The target is the C-terminal domain of CinA, a competence/damage-inducible protein from Neoehrlichia. The site combines a helical face, neighboring strands and the adjoining loops, and a 63-residue minibinder meets it with two helices. All structures and binding effects described here are computed, and none has been measured.

Target sequence: MLNNKYLIEKARRCISYLSKNNLKIVLAESCTGGLLSFLFSSIPGASKILYASFVTYSNESKISVLNINRDIICKFGTVSKEVSRLMAMEALNISPLANISISITGFASPYEEINNMKIVQSDKLVGLVYIGCITSNYKEIIKEYNFGKISRYKIQTKAASAAIDCIVNMIKNNINL

Starting binder: DEREAIRDSYLDRMRAYLAIRRRSRRRDRNGRMRRAAYEMSRTLRQLRLRYPDIYREVQAAFA

Structure prediction before any mutation:
């Protein structure tokens, strides 16, 4: 179990930055399963800054909920720069009162389920996470992380921490949001 | 009130897009303007479907 106190404090600071700048954020989570959404919502002040959260856990939900083109998912896979960007972009497109979107997609498990079949992931792929951060004034940060072959929960918490870093960096570098 | 907040948000997104288009027309090699244009077109589609009267207002403001 990673340091939840550290993660909570990062989230609290992020909420403060968002609130001070009158910013609302929308989340598009996959491998983190709603962890980032819960982390924010568990902290006082979240109602000022959290617009919505989309937990598009399955590959198909990325298409049906976020309108991501099936051909792009087929070509690049759901754990990719391209899909991470589209998850953030489409979440923002359907969230008119949000200023910032954040997406998380990655491999937190040694296997993936497709059409009710389990496909074993390569050891090299476990811990690979893409995080996208896009603003309503068209700034973007897309980052690749390799957390390594560690437990699912550690990958999820590291991904949530990295997503908060992307949000904070976006705010600091884009004062005119 | 929420209706006006939605309208103002779409106006702000359009203004931001136009500012990017103005700054990027000679240097869009990384595709930044194209991605913003794609995002704007999808945003306008959602606006037209969900709030057609606001869609007309936004179009009129930038006609």
């Amino acid at each position: 179990m990673l340091n939840n106190k550290y993660l909570i404090e990062k989230a609290r600071r992020c909420i403060s930055y968002l609130s001070k700048n009158n910013l609302k954020i929308v989340l598009a989570e996959s491998c983190t399963g709603g962890l980032l959404s819960f982390l924010f919502s568990s902290i006082p002040g979240a109602s000022k800054i959290l617009y919505a959260s989309f937990v598009t856990y399955s590959n198909e939900s990325k298409i049906s909920v976020l309108n991501i083109n099936r051909d792009i998912i087929c070509k690049f896979g759901t754990v990719s720069k391209e899909v991470s960007r589209l998850m953030a972009m489409e979440a923002l497109n359907i969230s008119p009162l949000a200023n910032i979107s954040i997406s998380i997609t990655g491999f937190a498990s040694p296997y993936e389920e497709i059409n009710n079949m389990k496909i074993v992931q390569s050891d090299k792929l476990v811990g690979l996470v893409y995080i996208g951060c896009i603003t309503s004034n068209y700034k973007e940060i897309i980052k690749e992380y390799n957390f390594g072959k560690i437990s699912r929960y550690k990958i999820q918490t590291k991904a949530a921490s990295a997503a908060i870093d992307c949000i904070v960096n976006m705010i600091k570098n884009n004062i005119n949001l | 009130d929420e209706r006006e907040a939605i309208r103002d948000s779409y106006l702000d997104r359009m203004r931001a897009y136009l500012a990017i288009r103005r700054r990027s027309r000679r240097r869009d090699r990384n595709g930044r303007m194209r991605r913003a244009a794609y995002e704007m077109s999808r945003t306008l589609r959602q606006l037209r479907l969900r709030y057609p009267d606001i869609y007309r207002e936004v179009q009129a403001a930038f006609a």

The target's helical face runs from L86 to I94 and leads into a loop containing P96 and L97, while Y138 and E140 lie on a strand. Throughout, residues numbered 67 or higher belong to the target and lower numbers to the binder. Each mutant is made from the baseline, the best design so far, and compared with it.

The first mutant combines I20M in helix 1 with A36P in helix 2, where both original residues rest against the target's Y138. For the binder carrying this pair, predicted association is disfavored relative to the baseline. No reliable bound structure emerges. Proline within a helix removes a backbone hydrogen bond and is a plausible cause, although methionine may contribute.

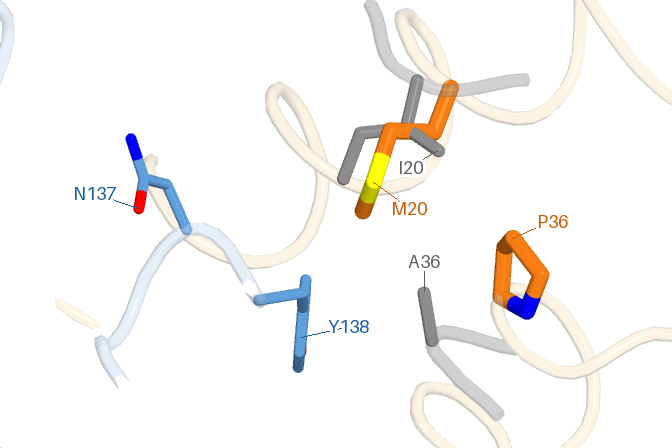
I20M and A36P beside the target's N137 and Y138, with old side chains gray, new ones orange and target residues blue. Here and below, any dashes link polar atoms that lie close in one sampled model; a bond that most other predictions lack is treated as absent in the text.

R42L replaces a helix 2 arginine that lies against the target's E90 and forms a salt bridge with it. If leucine is engineered in here, the target is predicted to find the binder a far looser partner. Its placement becomes uncertain. Leucine offers nothing to a carboxylate, so the lost charge pairing probably matters.

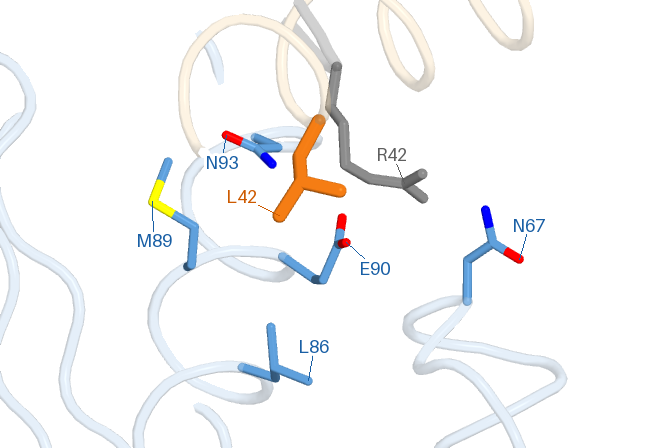
R42L with the target's N67, L86, M89, E90 and N93.

Farther along helix 2, Q46 touches the target's I94. It is Q46W that is evaluated, and the result is a tighter predicted binder, which becomes the baseline. Tryptophan keeps the I94 contact, and R32 gains a hydrogen bond to the backbone of N137. A broad aromatic ring likely covers the nonpolar isoleucine better than a polar amide does.

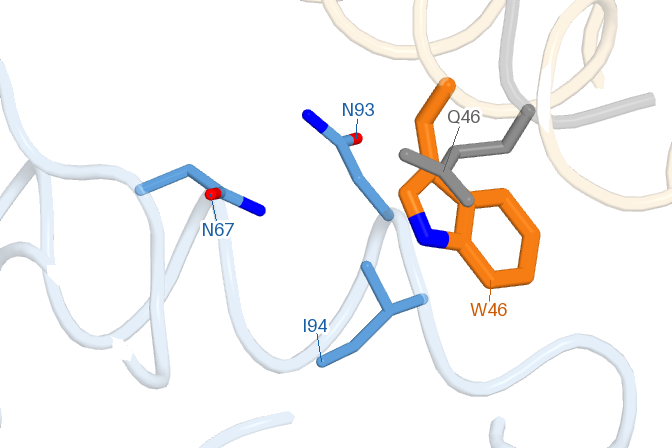
Q46W with the target's N67, N93 and I94.

A36S alters the alanine that sits against Y138. With this mutation, computed association is strongly disfavored, and the binding geometry is left unresolved. The added hydroxyl may be hard to accommodate beside the ring, and serine also supports a helix less well than alanine.

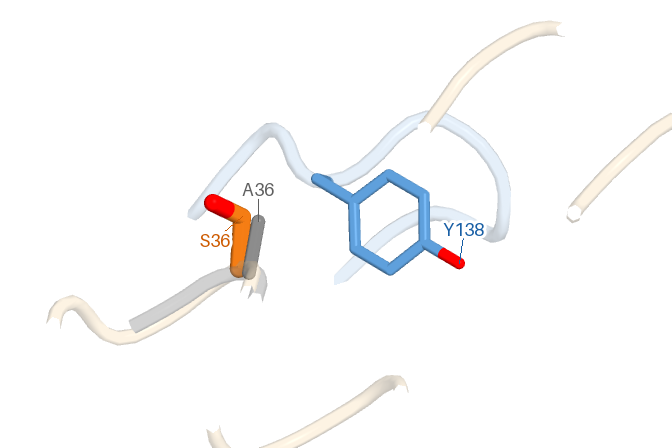
A36S laid onto the baseline pose, beside the target's Y138.

R35K and E39V change two helix 2 residues: R35 pairs with the target's E140 and lies near R85, while E39 touches M89 and Y138. The target is expected to find this mutant a much looser partner. The binder shifts, K35 has no lasting contact, and V39 meets I94 instead. Hydrogen bonds from Y10 and R32 to the target's backbone also disappear. Positive charge at 35 apparently cannot hold the arrangement by itself, though either mutation could cause the shift.

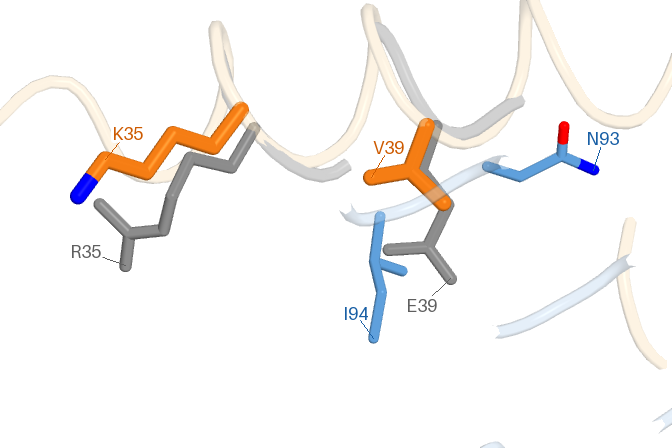
R35K and E39V near the target's N93 and I94, with the old binder laid onto the new pose.

E39M revisits the glutamate between M89 and Y138, together with M40I at a position that only grazes Y138. The resulting binder is modelled as tighter than the baseline, and both mutations are kept. M39 retains the old contacts and reaches L92 and I134, while I40 remains peripheral. R32 now touches Y138; R35 leaves the like-charged R85, meets M89 and hydrogen-bonds to the Y138 backbone. Y10 loses its bond to the N93 backbone. A flexible, nonpolar chain in this hydrophobic patch is the likelier source of the gain, but neither mutation is tested alone.

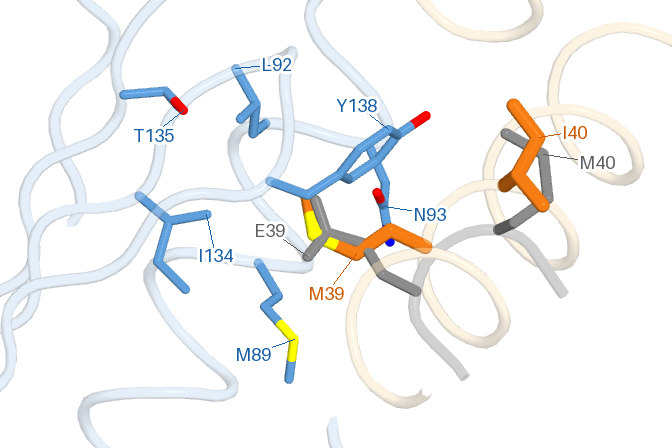
E39M and M40I with the target's M89, L92, N93, I134, T135 and Y138.

I40P acts on that same peripheral position near Y138. For the binder carrying it, predicted association is heavily disfavored, with no dependable pose. Since isoleucine makes so little contact, the cost probably comes from distorting helix 2 immediately beside M39.

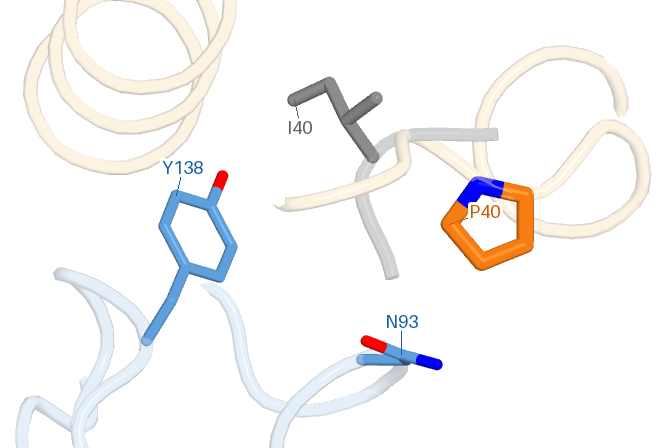
I40P laid onto the baseline pose, near the target's N93 and Y138.

Y10N replaces the helix 1 ring that lies on the target's P96, and M39Q replaces the methionine among M89, L92, I134 and Y138. If both are introduced, the target is predicted to find a far looser partner. The complex is no longer well defined. Each mutation puts an amide against largely nonpolar surface, so either could be responsible.

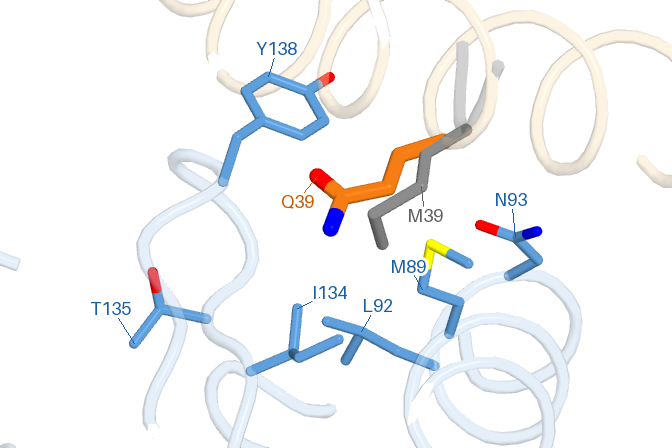
M39Q laid onto the baseline pose, with the target's M89, L92, I134 and Y138.

The next pair is S9H and M39R. S9 hydrogen-bonds to the backbone of P96, and M39 occupies the hydrophobic patch. This binder is computed to be much looser than the baseline and cannot be placed with confidence. Histidine may be too bulky for serine's close approach, and arginine would bring a charge among nonpolar groups.

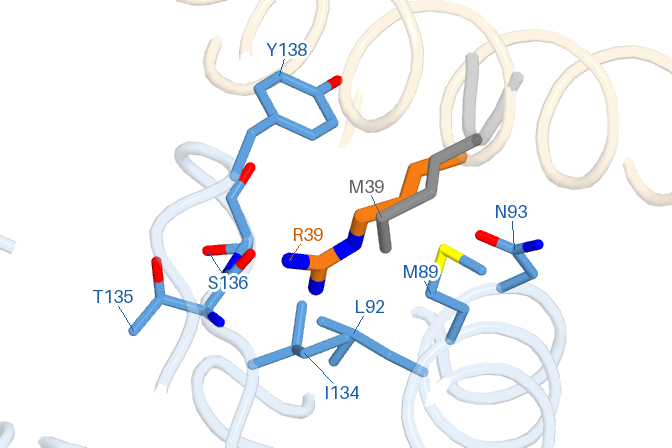
M39R laid onto the baseline pose, with the target's M89, L92, I134 and Y138.

I6F, S9T and R13M all fall in helix 1. I6 touches P96 and L97, and S9 bonds to the P96 backbone. R13 hydrogen-bonds to the backbone of L92, S95 and A98, touches S136, and bonds to Y138 through its own backbone. Predicted association is greatly disfavored for this mutant, which has no trustworthy pose. Methionine cannot reproduce arginine's side-chain hydrogen bonds, a likely liability, though the other two mutations also add bulk near the loop.

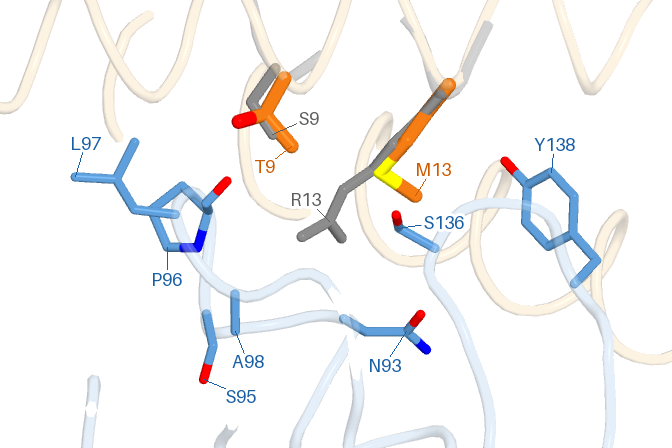
R13M and S9T laid onto the baseline pose, with the target's S95, P96, L97, A98 and S136.

A16L, Y38N and R42E span both helices. A16 touches N137 and Y138; Y38 covers L86, M89 and E90 and hydrogen-bonds to E90; R42 pairs with E90 and bonds to the N67 backbone. The target is expected to find this mutant a far looser partner. L16 retains only N137, N38 just brushes M89, and R35 loses M89. E42 still bonds to N67 but places a negative charge beside E90. Repulsion and lost aromatic coverage probably both contribute.

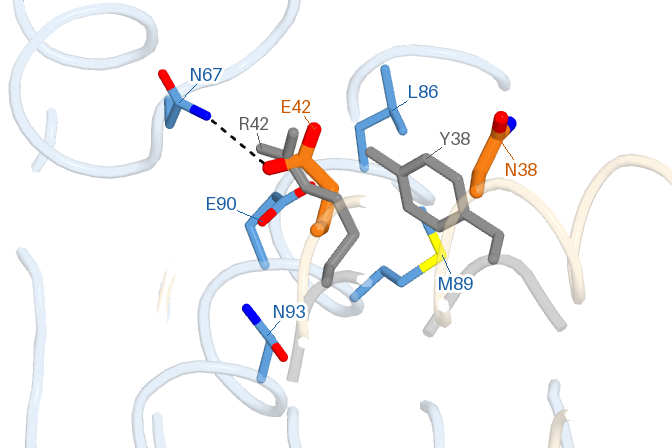
R42E and Y38N with the target's N67, L86, M89, E90 and N93.

R13Q is evaluated with A16L, changing the arginine that binds the loop backbone and the alanine against N137 and Y138. The binder is modelled as much looser, and its position is indeterminate. Glutamine is shorter than arginine and has fewer hydrogen-bond donors, while leucine may crowd the neighboring surface.

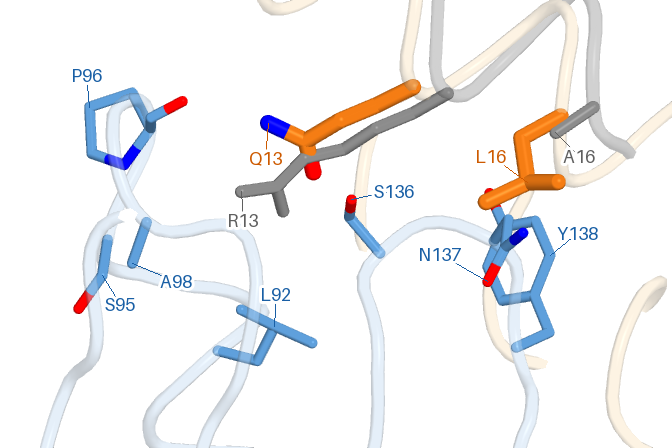
R13Q and A16L laid onto the baseline pose, with the target's L92, S95, A98, N137 and Y138.

Y10P, R13K and R42T alter the P96 contact, the loop-binding arginine and the partner of E90. For this combination, computed association is strongly disfavored, and no convincing complex forms. Proline may disrupt helix 1, lysine lacks arginine's spread of donors, and threonine cannot form the salt bridge. These effects cannot be separated here.

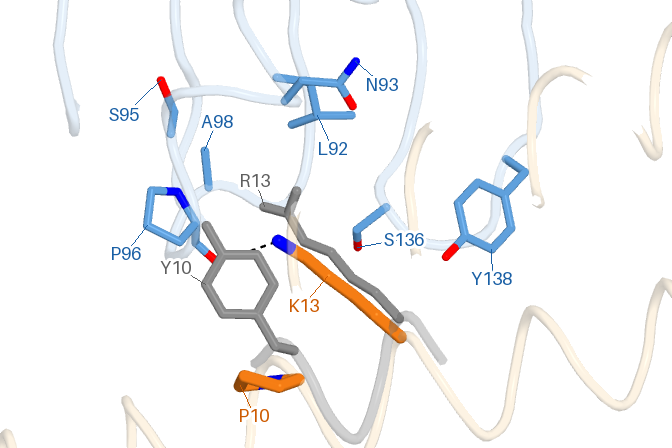
R13K and Y10P with the target's L92, N93, S95, P96 and A98.

Y10L, L11I and T43S change the tyrosine on P96, a neighbor without persistent target contact, and the helix 2 threonine that hydrogen-bonds to N93. The target is predicted to find this mutant a tighter partner, and all three mutations pass into the baseline. L10 still covers P96, I11 stays out of the interface, and S43 bonds to the N93 backbone. R13 now also touches P96. The smaller side chains may let the loop settle closer, although the gain belongs to the set.

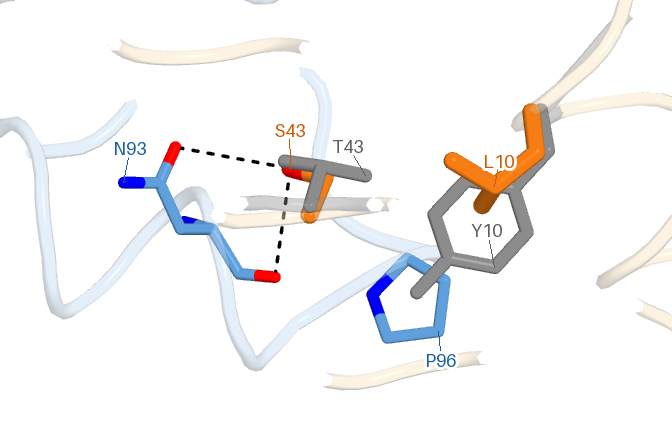
Y10L and T43S with the target's N93 and P96.

A5L changes a helix 1 residue that skims L97, and R42K changes the arginine that engages E90, N93 and the N67 backbone. The result is about as tight a predicted binder as the baseline, which is retained. L5 remains marginal. K42 gives up the N67 bond but keeps the salt bridge and the N93 contact. Set beside R42L, this suggests that a long, positive side chain is the main requirement.

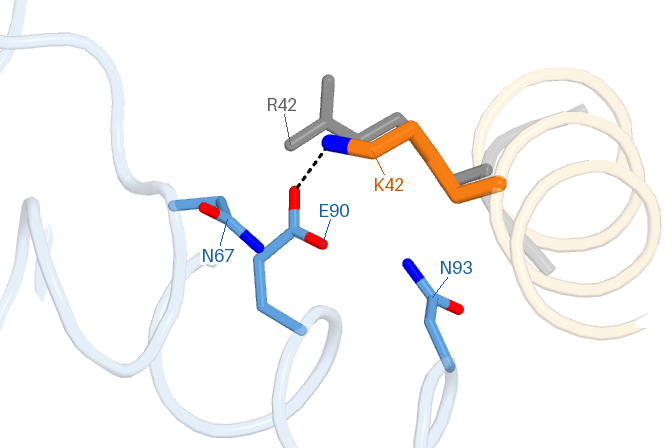
R42K with the target's N67, E90 and N93.

L10F and R35V replace the leucine on P96 and the arginine that touches M89, pairs with E140 and bonds to the Y138 backbone. For the binder carrying them, modelled association is disfavored. F10 still meets P96 and V35 touches M89, Y138 and E140, but the salt bridge and hydrogen bond at 35 are gone. R13 also loses P96, and S43 touches N93 without bonding to it. Nonpolar contact seems an incomplete substitute for these polar interactions.

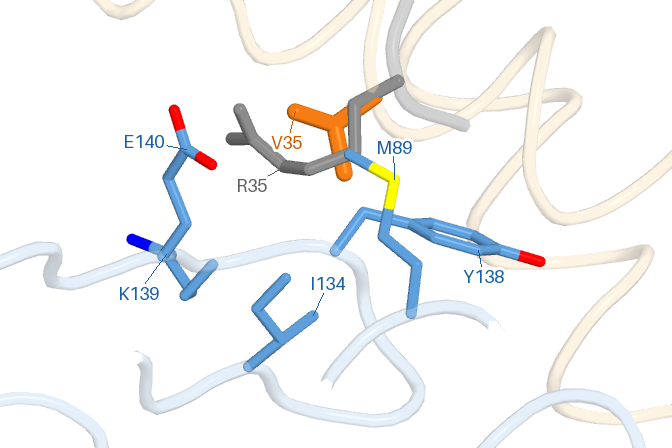
R35V with the target's M89, I134, Y138, K139 and E140.

Y17F and I20V trim two helix 1 residues that lie against Y138. The target is expected to find an essentially unchanged partner, so the baseline stays. F17 preserves the contact, whereas V20 only brushes N137 and Y138. The hydroxyl at 17 and the full reach of isoleucine at 20 appear dispensable.

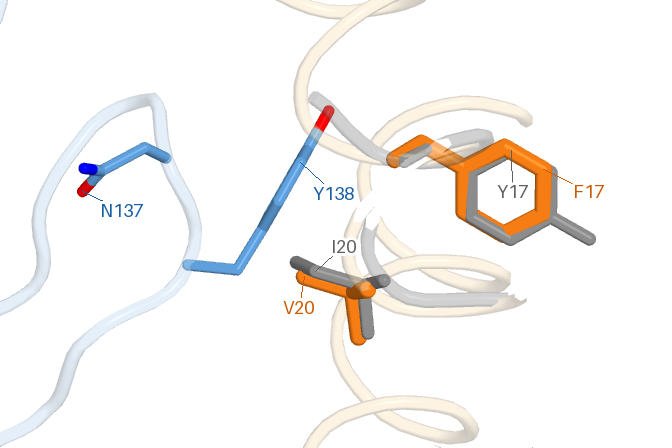
Y17F and I20V with the target's N137 and Y138.

R32W and R42F exchange helix 2 arginines for aromatic residues. R32 bonds to the N137 backbone and touches Y138 and the like-charged K139, while R42 pairs with E90 and contacts N67 and N93. This binder is computed to be far looser, with no settled pose. Any relief of repulsion near K139 is presumably outweighed by lost polar contacts or added bulk.

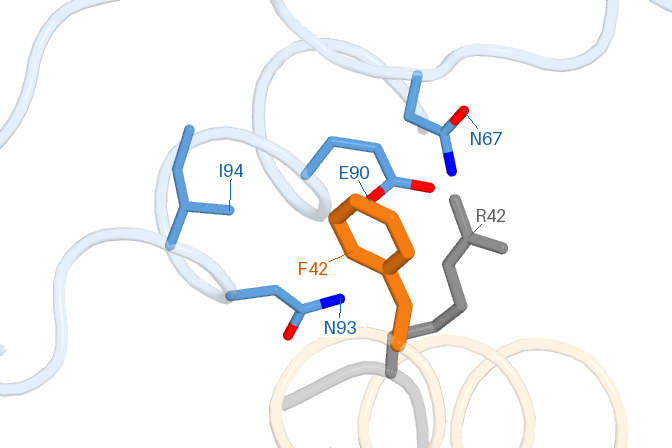
R42F with the target's N67, E90, N93 and I94.

E2F changes a glutamate that touches L97 from the start of helix 1. With it, predicted association is strongly disfavored. The binder adopts a different pose, with F2 against F76, E82, R85 and L86. An exposed ring may favor a competing patch, but the contacts do not explain the size of the loss.

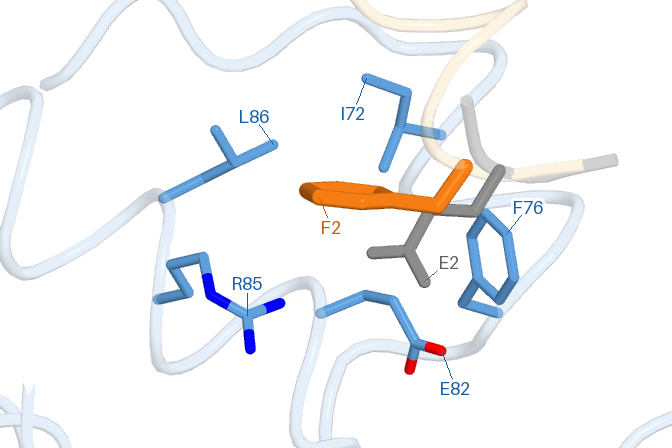
E2F with the target's I72, F76, E82, R85 and L86, the old binder laid onto the new pose.

The best design carries Y10L, L11I, E39M, M40I, T43S and Q46W. It is predicted to bind far better than the starting binder, with a confidently modelled interface.

Final binder: DEREAIRDSLIDRMRAYLAIRRRSRRRDRNGRMRRAAYMISRSLRWLRLRYPDIYREVQAAFA

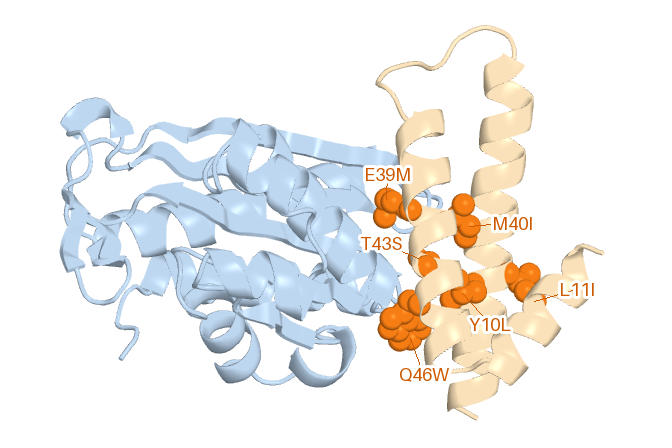
The final complex, with the target pale blue, the binder pale orange and side chains that differ from the start as orange spheres.

The predictions favor nonpolar coverage of this target, held in register by specific polar contacts. On the binder, that means methionine at 39 for the patch formed by M89, L92, I134 and Y138, tryptophan at 46 over I94 and P96, and aliphatic residues at 6 and 10 against the P96 loop. Alanines at 16 and 36 and an aromatic ring at 17 surround Y138, while tyrosine at 38 covers the target's helix.

Among polar contacts, the models favor arginine at 13 for the loop backbone, arginine at 32 and 35 for the stretch from N137 to E140, and arginine or lysine at 42 opposite E90. Serines at 9 and 43 supply short-range hydrogen bonds to the target's backbone. Support is firmest at 36, 42 and 46, which are mutated singly; most other preferences rest on combined mutations. The predictions argue against proline within the helices, a hydroxyl at 36, glutamine or a charge at 39, loss of the positive charge at 42, and phenylalanine at 2.